A nanobody against a muconolactone isomerase domain-containing protein

The target, from a Planctomycetota bacterium, had the sequence MLFLLEVEVEHPPSGSMVKFLERVVQEWDAFQRLQDRGKILAGGKLSGRRGAAAILQVRGPEDADLLVASLPLFPHFTRISLTPLVDAEEARGNARRLLAVARRMQPDAPSESPSSQERG

The starting nanobody, numbered sequentially along its chain, was QVQLVESGGGVVQAGGSLRLSCAASGSISSGSFMAWYRQAPGNVRRLVAAINSGGTETNYEDSVRGRFTISRDNAENTVSLQMNSLKPEDTAIYYCNVFARRGTWLSPEGSWGQGTQVTVSS

Backbone model:
Amino acid sequence: MLFLLEVEVEHPPSGSMVKFLERVVQEWDAFQRLQDRGKILAGGKLSGRRGAAAILQVRGPEDADLLVASLPLFPHFTRISLTPLVDAEEARGNARRLLAVARRMQPDAPSESPSSQERG
Amino acid sequence: QVQLVESGGGVVQAGGSLRLSCAASGSISSGSFMAWYRQAPGNVRRLVAAINSGGTETNYEDSVRGRFTISRDNAENTVSLQMNSLKPEDTAIYYCNVFARRGTWLSPEGSWGQGTQVTVSS
């Protein structure tokens, strides 16, 4: 089951940059291990913002929750969003079915010019 | 907000056992998960174990797998951590918390408590 993970991270206090960067390195090490295990399919740091995004491959929503809870920076996330996704092939199939329905709902021919008998 | 109180810490010899307990006051959301974290001096707080609301799924840090067991009593709103075969590396302050999903958002339902100190002497 696919999820879009989005997180925002609190601003570290000044004067503790080394400890903060050590935590960030640990976070990216955990990210790499999760990628190696197939739990993260893609992701990275948000450019110009304090946060990250990733595509998770997990068994379900509780598995996603527990995965996020295991991340080194979890206690410092100010915002955590986990959005389930329909995979692209399924979405494409759904769109094709909707297109077919829409085509059947099209008029096959334009309605005839209004005739005097329709003016009631 | 849910109030959390950790207990059961202490000083123990390597190879020994301890059982930690965490009591949560108030109502806990359906579908919540509960977790134990630990923080050693100079390190970040890290997950030790987590358990879903039904008690059917668990997650453990690799270094504690097979030695620690997380369990949950929903009637008493408690989560416990049985710690066996303790090592000096397990020395830390242990904290519990409760987290719930609301729509796409995952957030804590409780504040971090004071923790309970576990010290394992060699």

The site combined a helical surface, chiefly target residues 61 to 75, with the strand from R79 to P84. The binder's CDR1 and CDR2 faced the helical part, assisted by framework residues, while CDR3 reached both helix and strand. All structures and binding outcomes here were predicted by computer, not measured. Each candidate was made from, and compared with, the best design so far, called the parent.

The first candidate carried E57P in CDR2, which produced much weaker predicted binding. The binder's glutamate had formed a salt bridge with target R59, while lying near the like charge of target D63. The variant could not be placed reliably. Proline removes the charge and constrains the backbone, and either effect may have mattered.

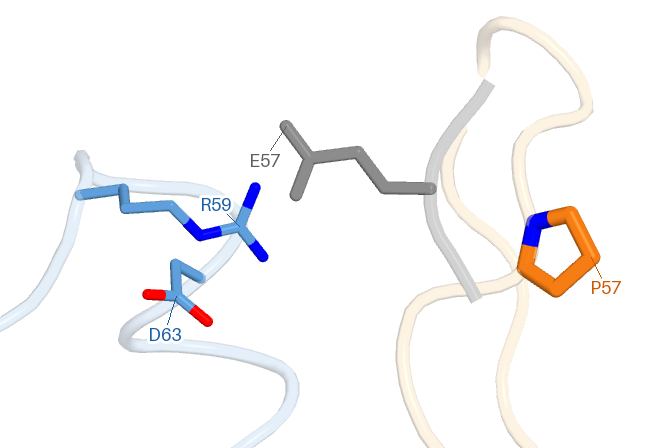
E57P laid onto the parent's pose near target R59 and D63, with the old side chain gray, the new one orange and target residues blue. Throughout, dashed lines are the polar contacts of just the one model drawn; the discussion ignores those that don't recur across predictions.

S107R, in CDR3, left predicted binding about as it was. Neither serine nor arginine made steady contact with the target, so the added charge apparently found no partner. The parent was kept.

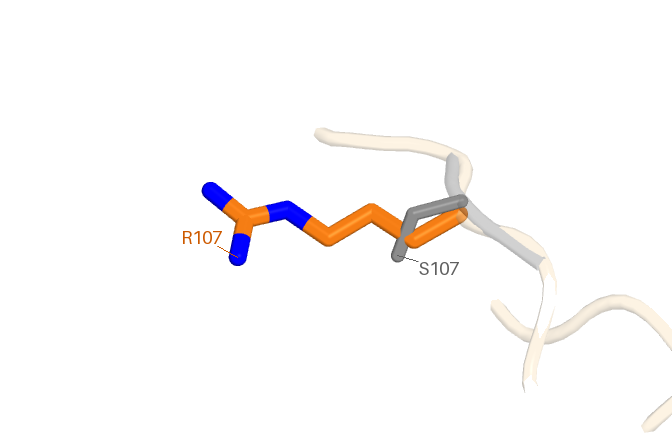
S107R, with no target residue close enough to be drawn.

T104N, also in CDR3, appeared beneficial to modelled binding. Threonine had made a backbone-to-backbone hydrogen bond with target L82 and rested against L82 and T83. Asparagine preserved all this and added a hydrogen bond to T83, plausibly because its amide reaches farther than a threonine hydroxyl. This candidate became the parent.

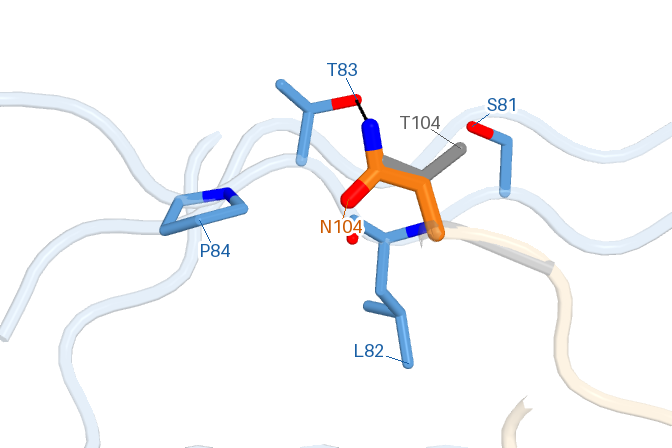
T104N beside target S81, L82, T83 and P84.

With F99L in CDR3, the result was far weaker predicted binding. The phenylalanine had lain against target F74, and the leucine variant adopted no dependable pose. Hydrophobic character alone was seemingly no replacement for a broad, flat ring.

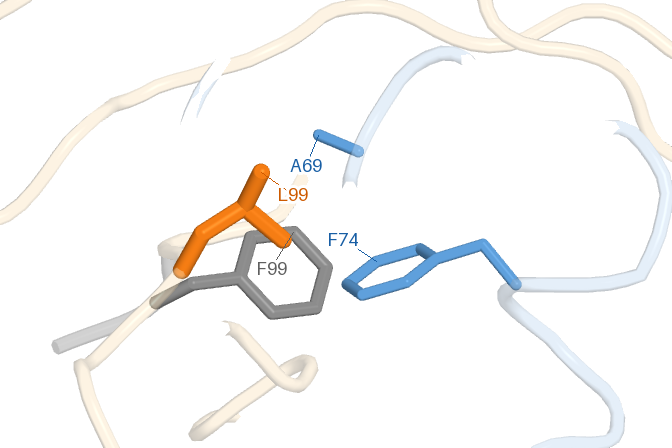
F99L laid onto the parent's pose near target A69 and F74.

The effect of P108L was to strengthen computed binding. This CDR3 proline had made no lasting contact, whereas leucine reached target F74, a natural partner for a nonpolar side chain. Other contacts shifted too: binder F99 gained target D65 and A69, binder F33 gave up those residues for E62, and the hydrogen bond from binder N104 to target T83 disappeared. The gain may have come from the new packing, the rearrangement or both. L108 was carried forward alongside N104.

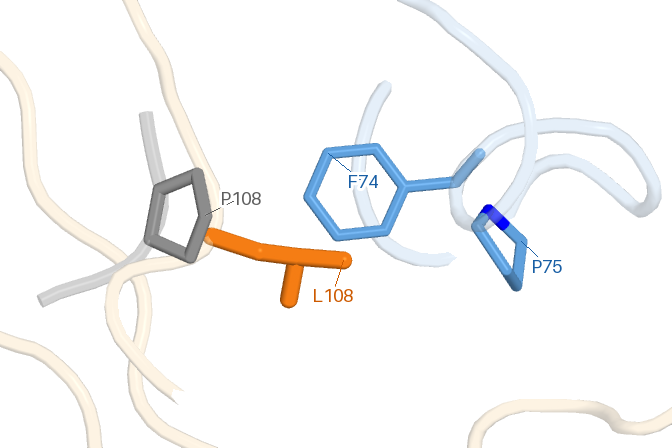
P108L beside target F74 and P75.

F33L, in CDR1, appeared severely detrimental to predicted binding. The ring had covered target E62 and L66, and with leucine no convincing complex emerged. The smaller, branched side chain probably could not span that stretch of helix.

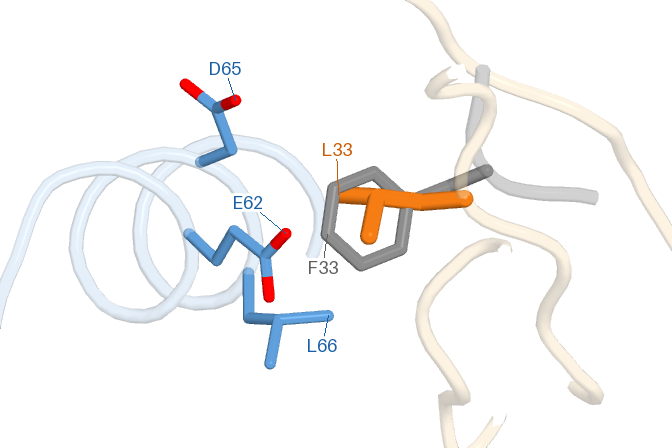
F33L near target E62, D65 and L66.

F99D produced much weaker modelled binding. In the parent, F99 now touched target D65, A69 and F74, but the variant's position was uncertain. Aspartate would both remove the ring and put a negative charge beside D65, in otherwise nonpolar surroundings.

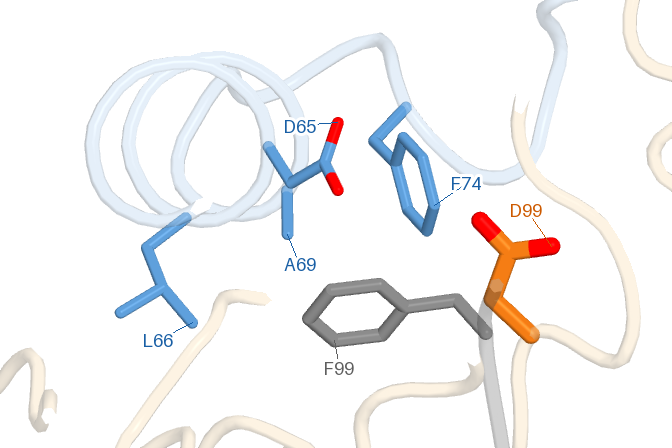
F99D near target D65, L66, A69 and F74.

The next candidate combined N52S and E57R in CDR2 with the reversions N104T and L108P, and together they greatly weakened predicted binding. Serine 52 still touched target E62 but lost the asparagine's hydrogen bond to it. Position 57, where glutamate had by now only grazed E62, gained packing there and a salt bridge with target D63, though its arginine lay near the like-charged target R59. Threonine 104 kept the backbone bond to target L82, proline 108 lost target F74, and binder F33 and F99 returned to their earlier contacts. Undoing two earlier gains probably contributed, but no single substitution could be blamed, and none was kept.

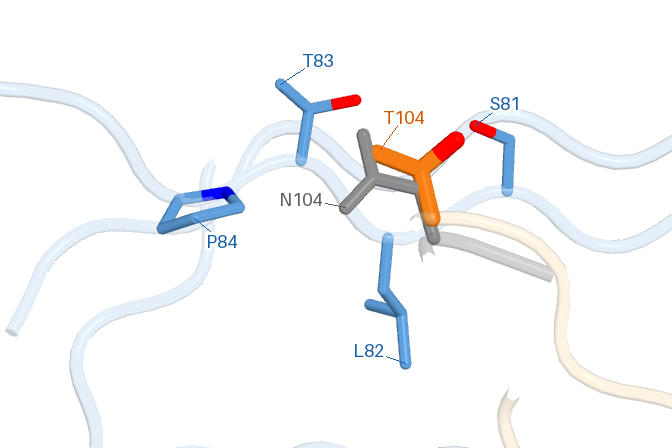
N104T beside target S81, L82, T83 and P84.

F33W appeared inconsequential for computed binding. Tryptophan lay on target E62 and L66 just as phenylalanine had. Set beside the leucine result, this suggested that the position needed an aromatic face but gained little from a larger one. The parent stayed unchanged.

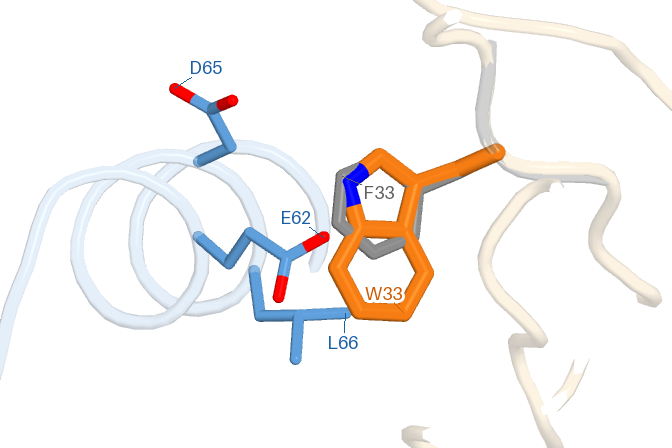
F33W beside target E62, D65 and L66.

L106V, in CDR3, gave far weaker predicted binding. Leucine had nestled among target D65, V68, I80 and L82, between helix and strand, while its backbone hydrogen-bonded to that of I80. Valine kept the backbone bond but lost all that packing, and target D65 passed from binder F99 to F33. One carbon shorter, valine apparently could not reach into the largely hydrophobic recess.

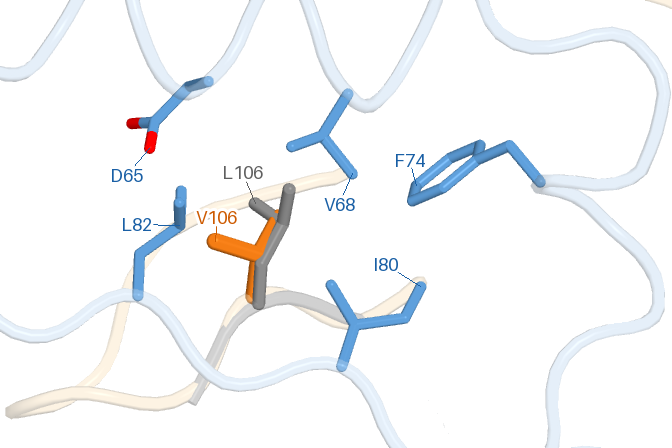
L106V near target D65, V68, F74, I80 and L82.

What W105G did to modelled binding was weaken it. This CDR3 tryptophan had stretched across target R79, I80 and S81, whereas glycine only brushed I80; binder F33 also picked up target D65. Lost coverage of the strand was the likely cause, perhaps compounded by a more flexible loop.

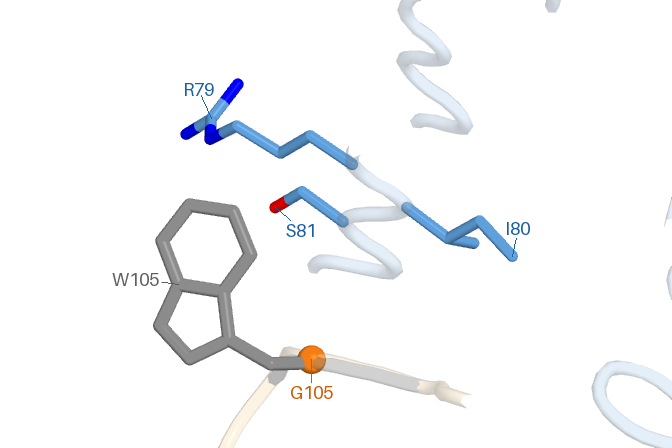
W105G beside target R79, I80 and S81.

A50D, in CDR2, appeared highly detrimental to predicted binding. Alanine had made only glancing contact with target L66, yet the aspartate variant yielded no trustworthy pose. The slight original contact did not explain so large a loss, though there may have been no room for a larger, charged group beside the leucine.

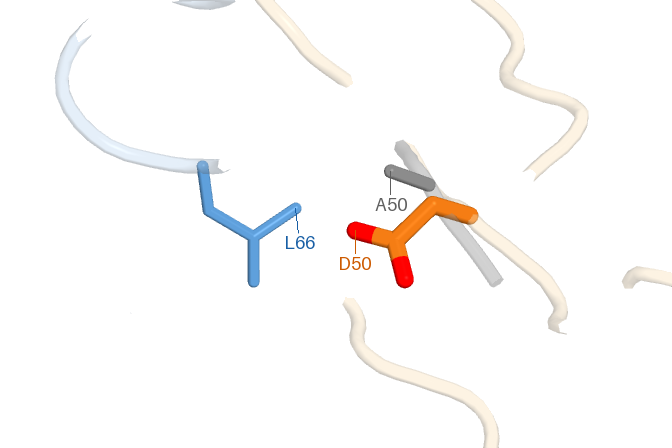
A50D near target L66.

L106F produced much weaker computed binding. Where leucine had fitted against target D65, V68, I80 and L82, phenylalanine left the complex without a settled arrangement. With valine seemingly too short and phenylalanine probably too bulky, the recess looked selective for shape.

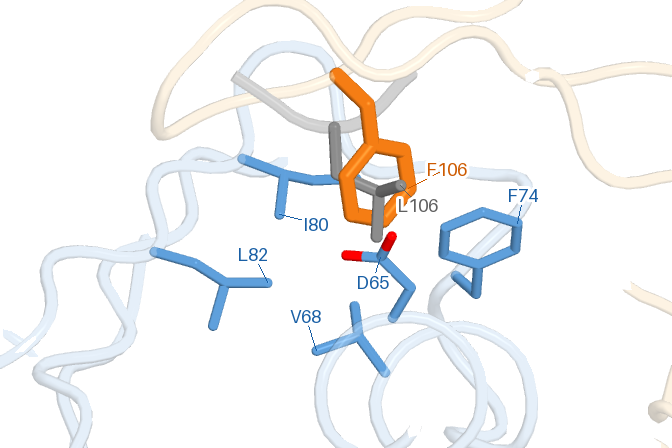
L106F near target D65, V68, F74, I80 and L82.

F99Y sharply weakened predicted binding. Tyrosine adds only a hydroxyl to the ring that had met target D65, A69 and F74, yet no reliable pose was found. Together with the leucine and aspartate results, this implied a snug site suited to a wholly nonpolar ring.

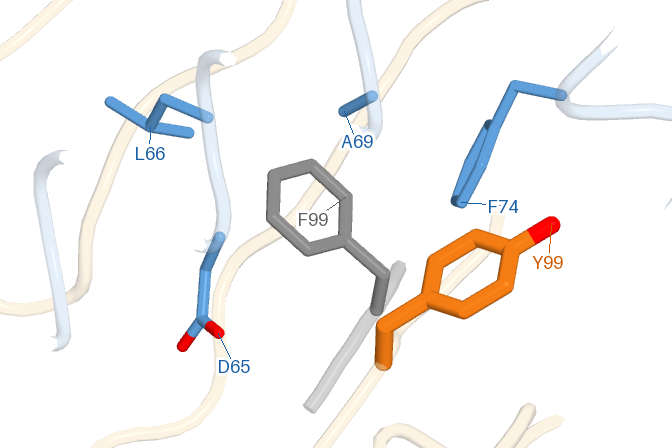
F99Y near target D65, L66, A69 and F74.

The combination of G31N, F33W, E57R and W105R appeared beneficial to predicted binding. Position 31, in CDR1, made no steady contact before or after. Tryptophan 33 kept the contacts with target E62 and L66, as in its neutral single test. Arginine 57 replaced a glancing touch on target E62 with packing and salt bridges to both E62 and D63, despite the nearby positive charge of target R59. Arginine 105 lay along target R79 and S81, losing I80 and bringing like charges together at R79. The new salt bridges offered a plausible explanation, but E57R was never tested alone and had also been part of the earlier combination that fared badly. The gain belonged to the group, and all four substitutions were kept.

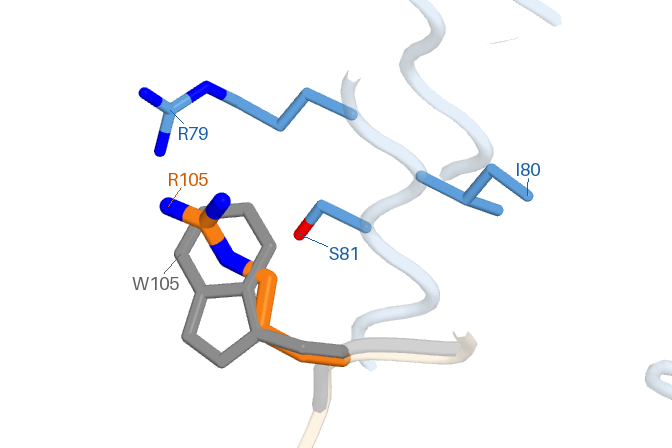
W105R beside target R79, I80 and S81.

That candidate was the best overall, with a confidently modelled interface and far stronger predicted binding than the starting nanobody. It carried G31N, F33W, E57R, T104N, W105R and P108L, giving the sequence QVQLVESGGGVVQAGGSLRLSCAASGSISSNSWMAWYRQAPGNVRRLVAAINSGGTRTNYEDSVRGRFTISRDNAENTVSLQMNSLKPEDTAIYYCNVFARRGNRLSLEGSWGQGTQVTVSS

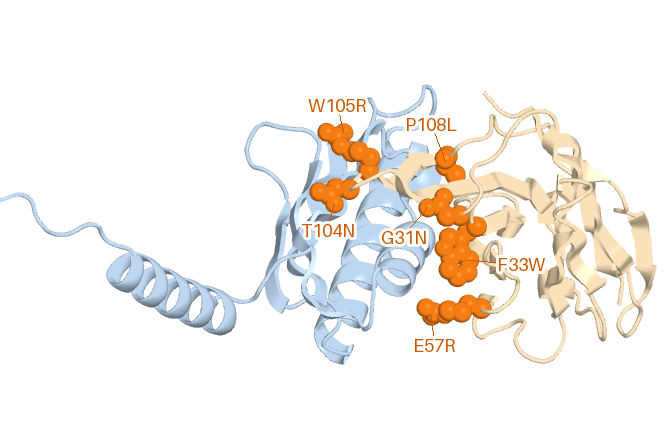
The whole final complex, with the target pale blue, the binder pale orange and side chains that differ from the start shown as orange spheres.

For this target, the predictions favored a closely fitted hydrophobic center: binder F99 and L108 against target F74, binder L106 between target helix and strand, and phenylalanine or tryptophan at binder position 33 over target E62 and L66. Along the strand, they favored backbone hydrogen bonds to target I80 and L82, with asparagine at binder position 104 and a long side chain at 105. Binder N52 and R57 complemented the acidic target pair E62 and D63, although their individual value was not isolated. Binder R101, salt-bridged to target D65, and the framework contacts of binder Y37, V44, R46 and L47 were present at both start and finish but were never varied. The predictions disfavored resizing L106, making F99 nonaromatic or polar, and placing leucine at binder position 33, aspartate at 50, proline at 57 or glycine at 105.